Q: What surface of the target does the binder cover?

A: The target is a bacterial nucleotidyltransferase domain-containing protein. A 91-residue helical minibinder covers the face of one helix, a neighboring strand and the loops nearby. The structures and binding effects described here are all computed, and none is measured.

Q: These are the starting sequences.

Target: MAFQLEKITALAELYGTTRLYLFGSALDNPDEARDIDLACDGISGWKLYELAARLENELNIPFDVVPLSPPNKFTRLIEQRGRRLL

Binder: SAIAFFNYLQKVQDFFRSKGVSDEEFDSILSDATTGAIQIAAENNPDGSVGKLSDAQLDEIAREISEKHNLSGALKEILRELLVEMRRYAQ

Predicted structure:
Amino acid sequence: MAFQLEKITALAELYGTTRLYLFGSALDNPDEARDIDLACDGISGWKLYELAARLENELNIPFDVVPLSPPNKFTRLIEQRGRRLL
Amino acid sequence: SAIAFFNYLQKVQDFFRSKGVSDEEFDSILSDATTGAIQIAAENNPDGSVGKLSDAQLDEIAREISEKHNLSGALKEILRELLVEMRRYAQ
């Protein structure tokens, strides 16, 4: 897990990510998680989905990447309960 | 999968480009679709799940984006299909 988080963070930074959170089942139940949910700021549109595909290719597990901006109820829960990686 | 969805998005971008939509405008359309889906889901679902958006909610998101970006005909139809695939990806 720790080596994967360092690589995830490094790839996200390469794409221009300024804030990065881990949330969802990988945070709550890491042994049973079937995918990794990330929330990021600093990138949007095309780069968001490109990062998700790059992470899946490099780590061979499914990723879902969502933006933190503009803020909403969902992003505020992530900021409160998620694990900040960047 | 993120790879499969990304490959699908590349095909959608190619189609928009063939109809005269710049890559910069497509990026804006994609950003609006992403944020619109997330905001509607956050407002209507306790868990904020994009995967649970109704067909009516996807119709409204597509209409708003099409009005903003002057999309009609095939472009509007493909945008609606993109939202369906985005919902599927979020599941």
């Amino acid at each position: 897990m720790a080596f994967q988080l360092e690589k995830i963070t490094a790839l996200a930074e390469l794409y221009g990510t300024t804030r990065l959170y881990l949330f969802g089942s990988a945070l709550d139940n890491p042994d049973e998680a079937r995918d990794i949910d990330l929330a990021c700021d600093g990138i949007s549109g095309w780069k968001l989905y490109e990062l998700a595909a790059r992470l899946e290719n490099e780590l061979n597990i499914p990723f879902d990447v969502v933006p933190l901006s503009p803020p909403n109820k969902f992003t505020r829960l992530i900021e409160q309960r998620g694990r900040r990686l960047l | 999968s993120a790879i499969a969805f990304f490959n699908y998005l590349q095909k959608v971008q190619d189609f928009f480009r063939s109809k005269g939509v710049s890559d910069e405008e497509f990026d804006s359309i994609l950003s609006d679709a992403t944020t619109g889906a997330i905001q509607i889901a956050a407002e209507n679902n306790p868990d904020g799940s994009v995967g649970k958006l109704s067909d009516a909610q996807l119709d409204e998101i597509a209409r708003e984006i099409s009005e903003k970006h002057n999309l009609s005909g095939a472009l509007k139809e493909i945008l609606r299909e993109l939202l369906v695939e985005m919902r599927r990806y979020a599941q």

How do they meet?

A: The binder's first helix lies along the target's Trp46, Tyr49, Ala53 and Glu56. Its second runs from the target's Trp46 past Pro67 to Phe74, and its fourth reaches the target's Asp64. Each trial makes replacements in the binder and is compared with the parent, the best design so far.

Q: What happens in the first trial, with Leu30Phe, Ile38Gly and Gln39Met in the second helix?

A: Predicted affinity is far lower. In the parent, Leu30 rests against the target's Gly45, Trp46 and Tyr49, Ile38 covers its Val66 and Pro67, and Gln39 grazes its Asn72. The variant has no reliable placement, so crowding by phenylalanine and a gap left by glycine are only possible explanations.

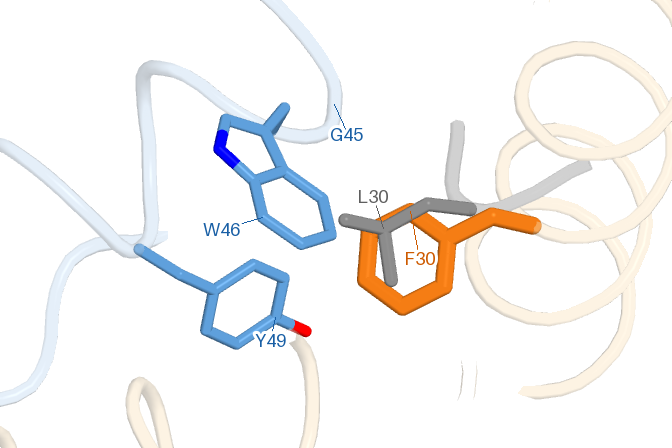
Leu30Phe is shown by the target's Gly45, Trp46 and Tyr49, with the old side chain gray, the new one orange and target residues blue. Dashes in these pictures mark polar contacts in a single prediction; the description keeps to bonds found in a majority of the models.

Q: What about Ile3Asn, Ile38Val and Ala42Asp?

A: The model scores this far below the parent. Asn3, in the first helix, trades nonpolar contact with the target's Ala53, Glu56 and Asn57 for side-chain hydrogen bonds to Glu56 and Asn57. The shorter Val38 loses the target's Val66, while Asp42 hydrogen-bonds to the backbone of its Lys73 and Phe74. The new bonds may not repay the lost packing.

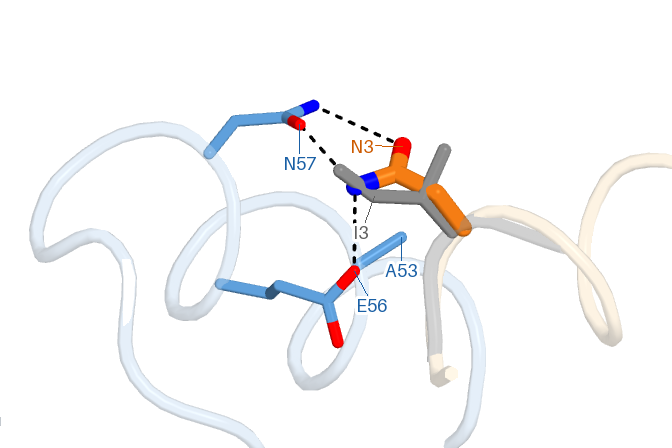
Ile3Asn is shown with the target's Ala53, Glu56 and Asn57.

Q: How do Ser1Lys, Leu30Tyr and Ser31Asp fare?

A: The variant is much less likely to bind, by the model. The parent's Ser1 hydrogen-bonds to the target's Glu56, and Ser31 brushes its Ser44 and Gly45. Tyrosine may be too bulky for Leu30's place, but no dependable binding arrangement emerges to show which replacement matters.

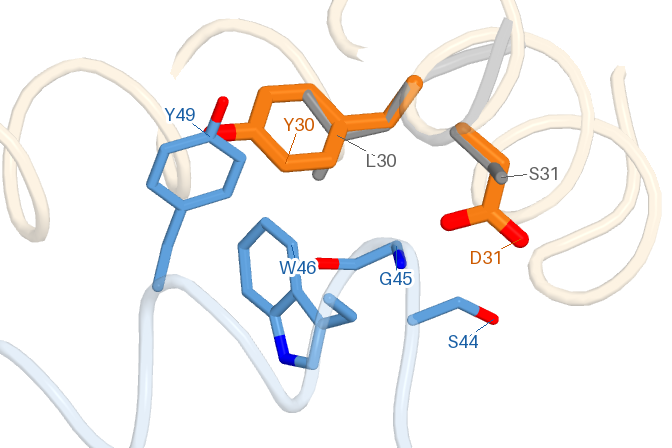
Leu30Tyr and Ser31Asp are laid onto the parent's pose near the target's Gly45, Trp46 and Tyr49.

Q: And Phe5Gly alone?

A: It is computed to be strongly unfavorable. The parent's Phe5 lies against the target's Tyr49, and without it the model cannot place the binder with confidence. Glycine removes the ring and favors helices poorly, so both packing and the first helix may suffer.

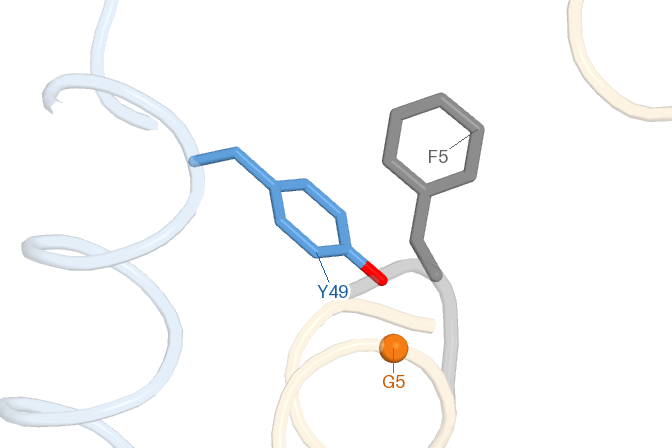
Phe5Gly is shown beside the target's Tyr49.

Q: What does Gln10Glu do?

A: Predicted affinity is about the same. Both residues lean on the target's Trp46 from the first helix. They are similar in shape, and the added charge seems to matter little.

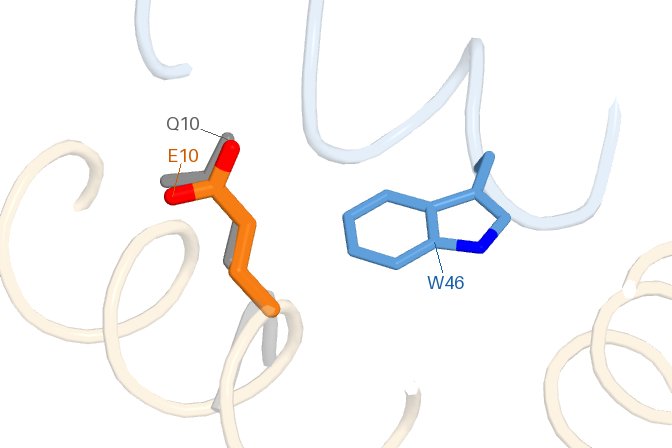
Gln10Glu is shown beside the target's Trp46.

Q: What comes of Ile3Tyr, Asp27Glu and Gln39Asp?

A: Together they score far below the parent in the prediction. Tyr3 only skims the target's Ala53 and Glu56, where isoleucine sat closely. In the second helix, the longer Glu27 still touches the target's Trp46 but loses aspartate's hydrogen bond to its backbone. Asp39 gains a hydrogen bond to the target's Asn72, apparently too little to compensate.

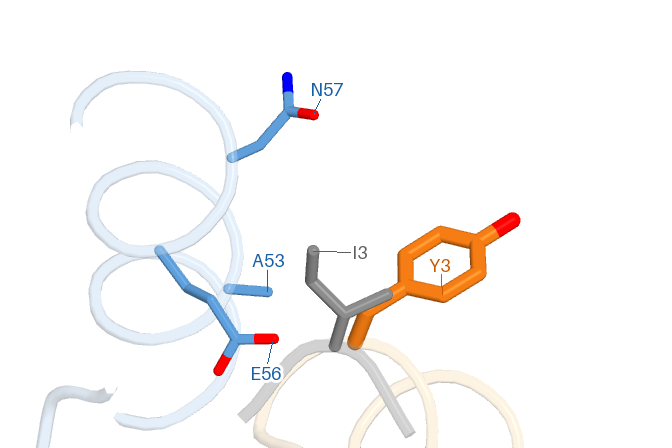
Ile3Tyr is shown with the target's Ala53, Glu56 and Asn57.

Q: And Gln39Glu by itself?

A: It is computed to be roughly neutral. Glutamine hardly reaches the target's Asn72, and glutamate only brushes Asn72 and Pro70, so there is probably little to gain or lose.

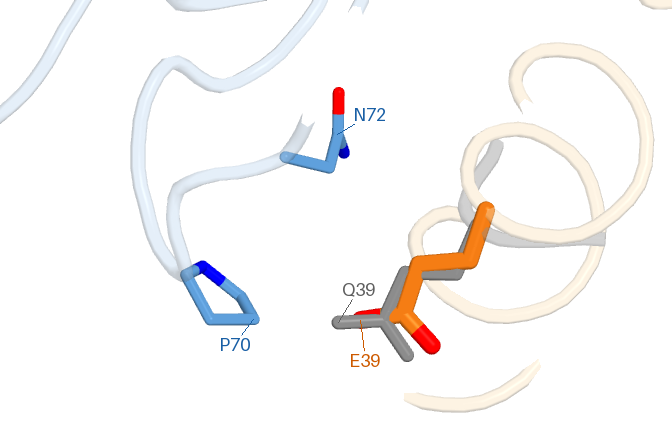
Gln39Glu is shown near the target's Pro70 and Asn72.

Q: What follows from Phe5Met, Phe6Pro and Ile38Arg?

A: Predicted affinity is much lower. The parent's Phe6 spans the target's Trp46, Tyr49, Glu50 and Ala53, next to Phe5. Both rings go, proline may distort the first helix, and arginine brings charge to the target's nonpolar Val66 and Pro67. With no trustworthy structure for the complex, these causes remain conjecture.

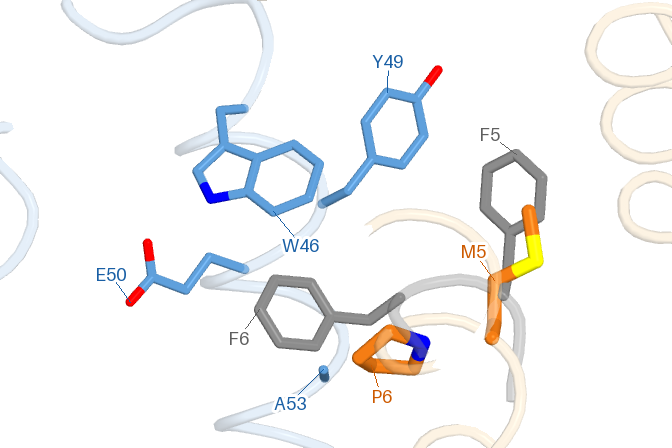
Phe6Pro and Phe5Met are laid onto the parent's pose by the target's Trp46, Tyr49, Glu50 and Ala53.

Q: How about Ile3Asn, Phe6Lys and Leu9Met, all in the first helix?

A: By the model, this variant is far less likely to bind. Asn3 again swaps packing for hydrogen bonds, and Lys6 loses the target's Tyr49. Met9 keeps leucine's contacts with the target's Trp46 and Tyr49. Elsewhere, Gln13 and Gln39 gain hydrogen bonds while Ile38 slips off the target's Val66. Reduced nonpolar coverage is a plausible cause.

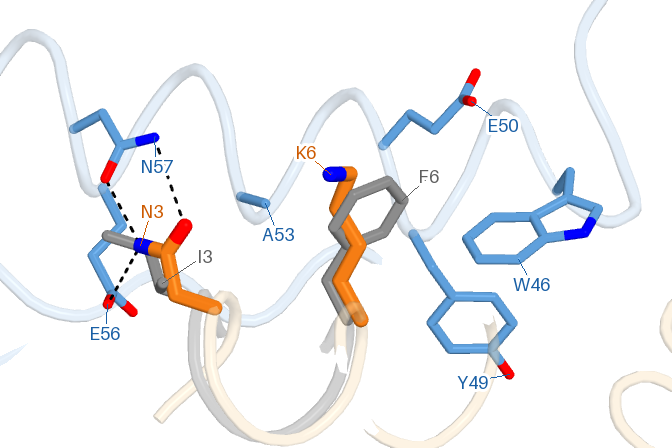
Phe6Lys and Ile3Asn are shown along the target's Trp46, Tyr49, Ala53 and Glu56.

Q: What does Leu30Gln do on its own?

A: It is computed to be very unfavorable. Glutamine keeps the target's Tyr49 but leaves its Gly45 and Trp46. Farther away, Ile3 loses its backbone hydrogen bond to the target's Glu56, and Ile38 its contact with Val66. Leucine's nonpolar, branched shape probably helps seat the whole binder.

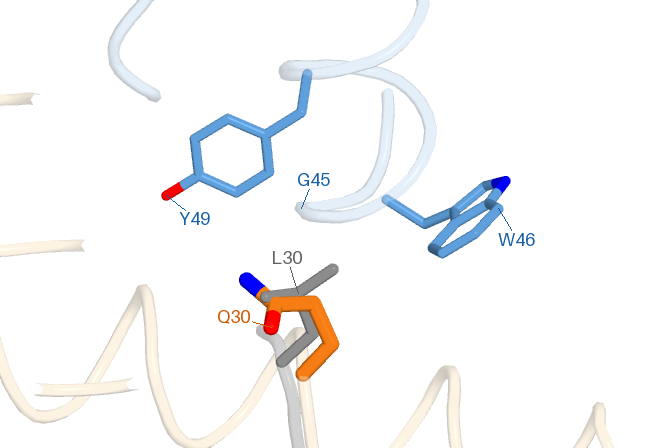
Leu30Gln is shown with the target's Gly45, Trp46 and Tyr49.

Q: What about Gln10Val, Leu30Phe and Ala90Pro?

A: The computation scores them far below the parent. Val10 and Phe30 keep the same target neighbors, and Pro90, in the fourth helix, loses a faint contact with the target's Asp64. However, hydrogen bonds vanish from Ile3, Asp27 and Thr34 to the target's Glu56, Trp46 and Tyr49, respectively. The larger ring may shift the binder, though this trial does not isolate it.

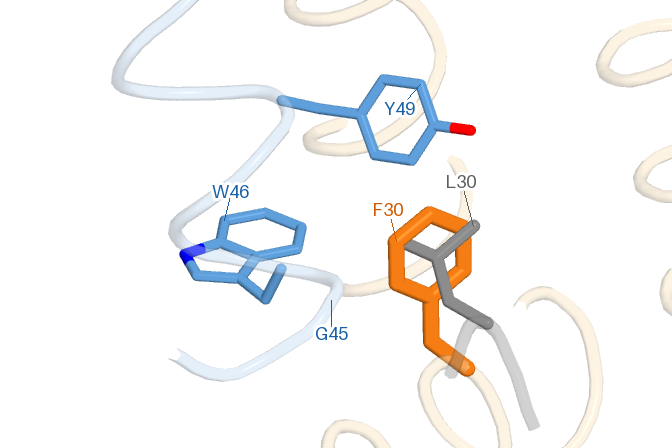
Leu30Phe is shown against the target's Gly45, Trp46 and Tyr49.

Q: How does Gln13Arg fare?

A: Predicted affinity is higher, and this design becomes the parent. Both residues touch the target's Trp46 from the first helix, so the contacts do not explain the gain. Arginine's long chain and flat, charged tip may suit the tryptophan ring better.

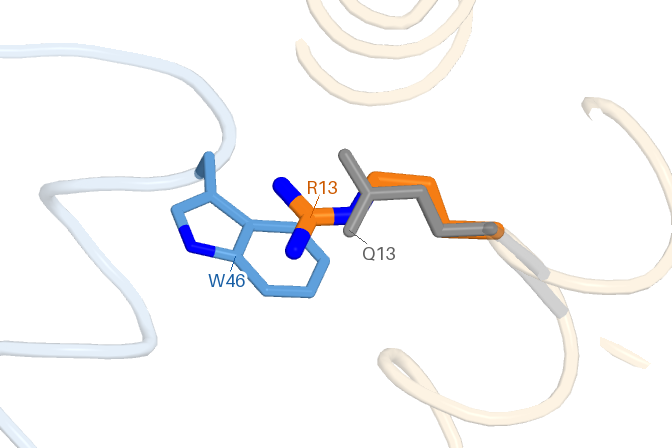
Gln13Arg is shown beside the target's Trp46.

Q: What happens with Gly48Tyr, Ile78Lys and Tyr89Arg?

A: The variant is more likely to bind, by the model, and all three replacements carry forward alongside Arg13. From a binder loop, Tyr48 reaches the target's Phe74 and Leu77, where glycine made no lasting contact. In the fourth helix, Arg89 gives up tyrosine's packing on the target's Tyr49 and Asp64 and its hydrogen bond to the Phe63 backbone, but forms a salt bridge with Asp64. Position 78 has no stable target contact before or after. The new packing and charge pairing may both help, but their shares are unknown.

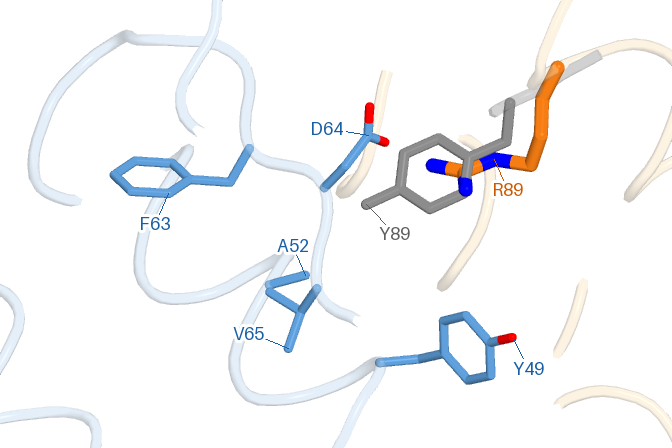
Tyr89Arg is shown with the target's Tyr49, Phe63 and Asp64.

Q: And Ile3His, Ser31Thr and Ile38Tyr?

A: The model scores this about level with the parent, which stays. His3 loses isoleucine's packing but makes a backbone hydrogen bond to the target's Glu56. Thr31 hydrogen-bonds to the backbone of the target's Gly45, and Tyr38 still covers its Val66 and Pro67. Gains and losses may cancel.

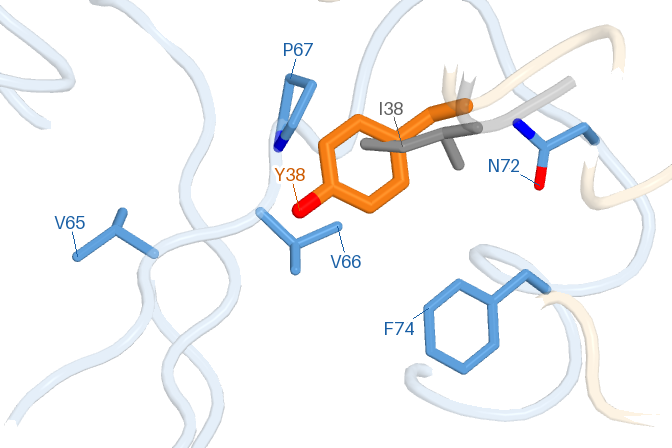
Ile38Tyr is shown near the target's Val66, Pro67 and Phe74.

Q: What does Phe6Leu do?

A: Predicted affinity is essentially unchanged, so phenylalanine stays. Leucine reaches the same target residues, Trp46, Tyr49, Glu50 and Ala53, suggesting that nonpolar bulk matters here more than an aromatic ring.

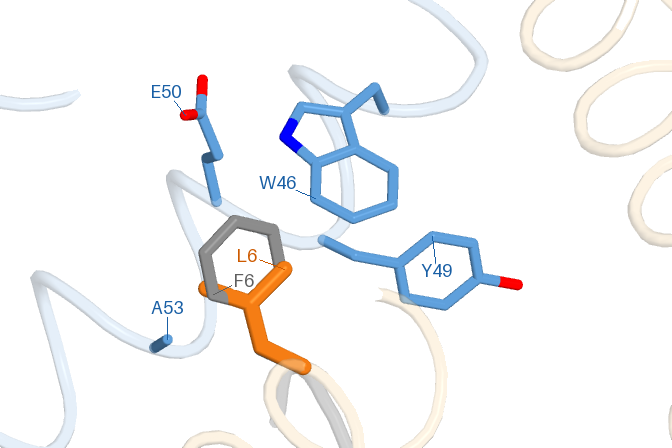
Phe6Leu is shown with the target's Trp46, Tyr49, Glu50 and Ala53.

Q: What comes of Phe5Pro, Leu30Met and Ser31Phe?

A: The combination is computed to be highly unfavorable. The binder sits differently: Pro5 leaves the target's Tyr49, Met30 keeps only Tyr49, and Phe31 lands on the target's Pro67, Ser69 and Pro70. That new patch apparently cannot replace the original packing.

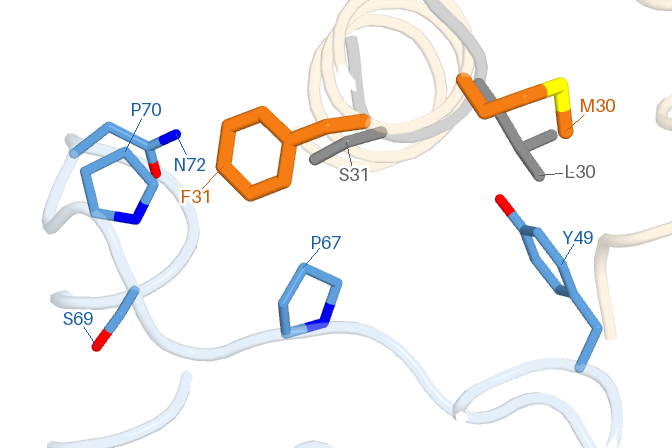
Ser31Phe and Leu30Met are shown near the target's Tyr49, Pro67 and Pro70, with the old binder laid onto the new pose.

Q: How about Ile3Tyr, Asp27Thr and Ala42Gln?

A: Predicted affinity is far lower. Tyr3 again makes only glancing contact, and Thr27 loses the hydrogen bond to the backbone of the target's Trp46. Gln42 extends alanine's contact with the target's Phe74 to Asn72 and Lys73, and Ser31 gains a hydrogen bond to its Gly45 backbone. The losses seem to outweigh these additions.

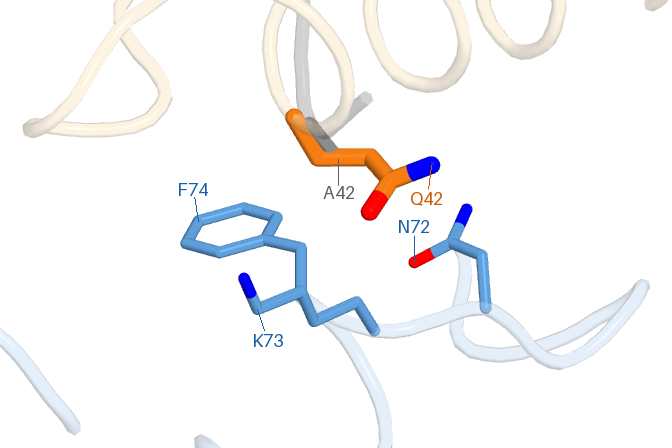
Ala42Gln is shown with the target's Asn72, Lys73 and Phe74.

Q: Which design is best overall?

A: The one carrying Gln13Arg, Gly48Tyr, Ile78Lys and Tyr89Arg. Its predicted affinity is far higher than the starting design's, and its interface is modelled with confidence.

Final binder: SAIAFFNYLQKVRDFFRSKGVSDEEFDSILSDATTGAIQIAAENNPDYSVGKLSDAQLDEIAREISEKHNLSGALKEKLRELLVEMRRRAQ

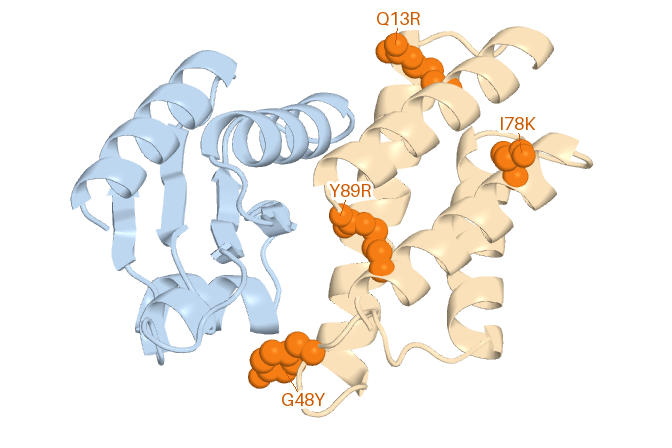
The final complex has the target pale blue, the binder pale orange and the replaced side chains as orange spheres.

Q: What does this target want from a binder?

A: The predictions favor nonpolar cover over the target's Trp46 and Tyr49, supplied by the binder's Phe5, Leu9, Leu30 and phenylalanine or leucine at position 6. The evidence is most direct for Phe5 and Leu30, where single replacements are very costly. Arginine is preferred to glutamine at position 13, beside the same tryptophan.

Around that center, the favored design keeps hydrogen bonds from Asp27 to the target's Trp46 backbone and from Thr34 to its Tyr49. It places Ile3 on the target's Ala53 and Ile38 on its Val66 and Pro67, though histidine and tyrosine, respectively, are tolerated in one combination. Tyr48 against the target's Phe74 and Leu77 and Arg89 opposite its Asp64 are supported as a set with Lys78. Positions 10 and 39 each accept glutamate.

The predictions argue against glycine at position 5 and glutamine at 30. More tentatively, from combined replacements, they disfavor proline in the first helix, aromatic rings at 30, asparagine or tyrosine at 3, replacing Asp27, and trading central packing for hydrogen bonds at the edges.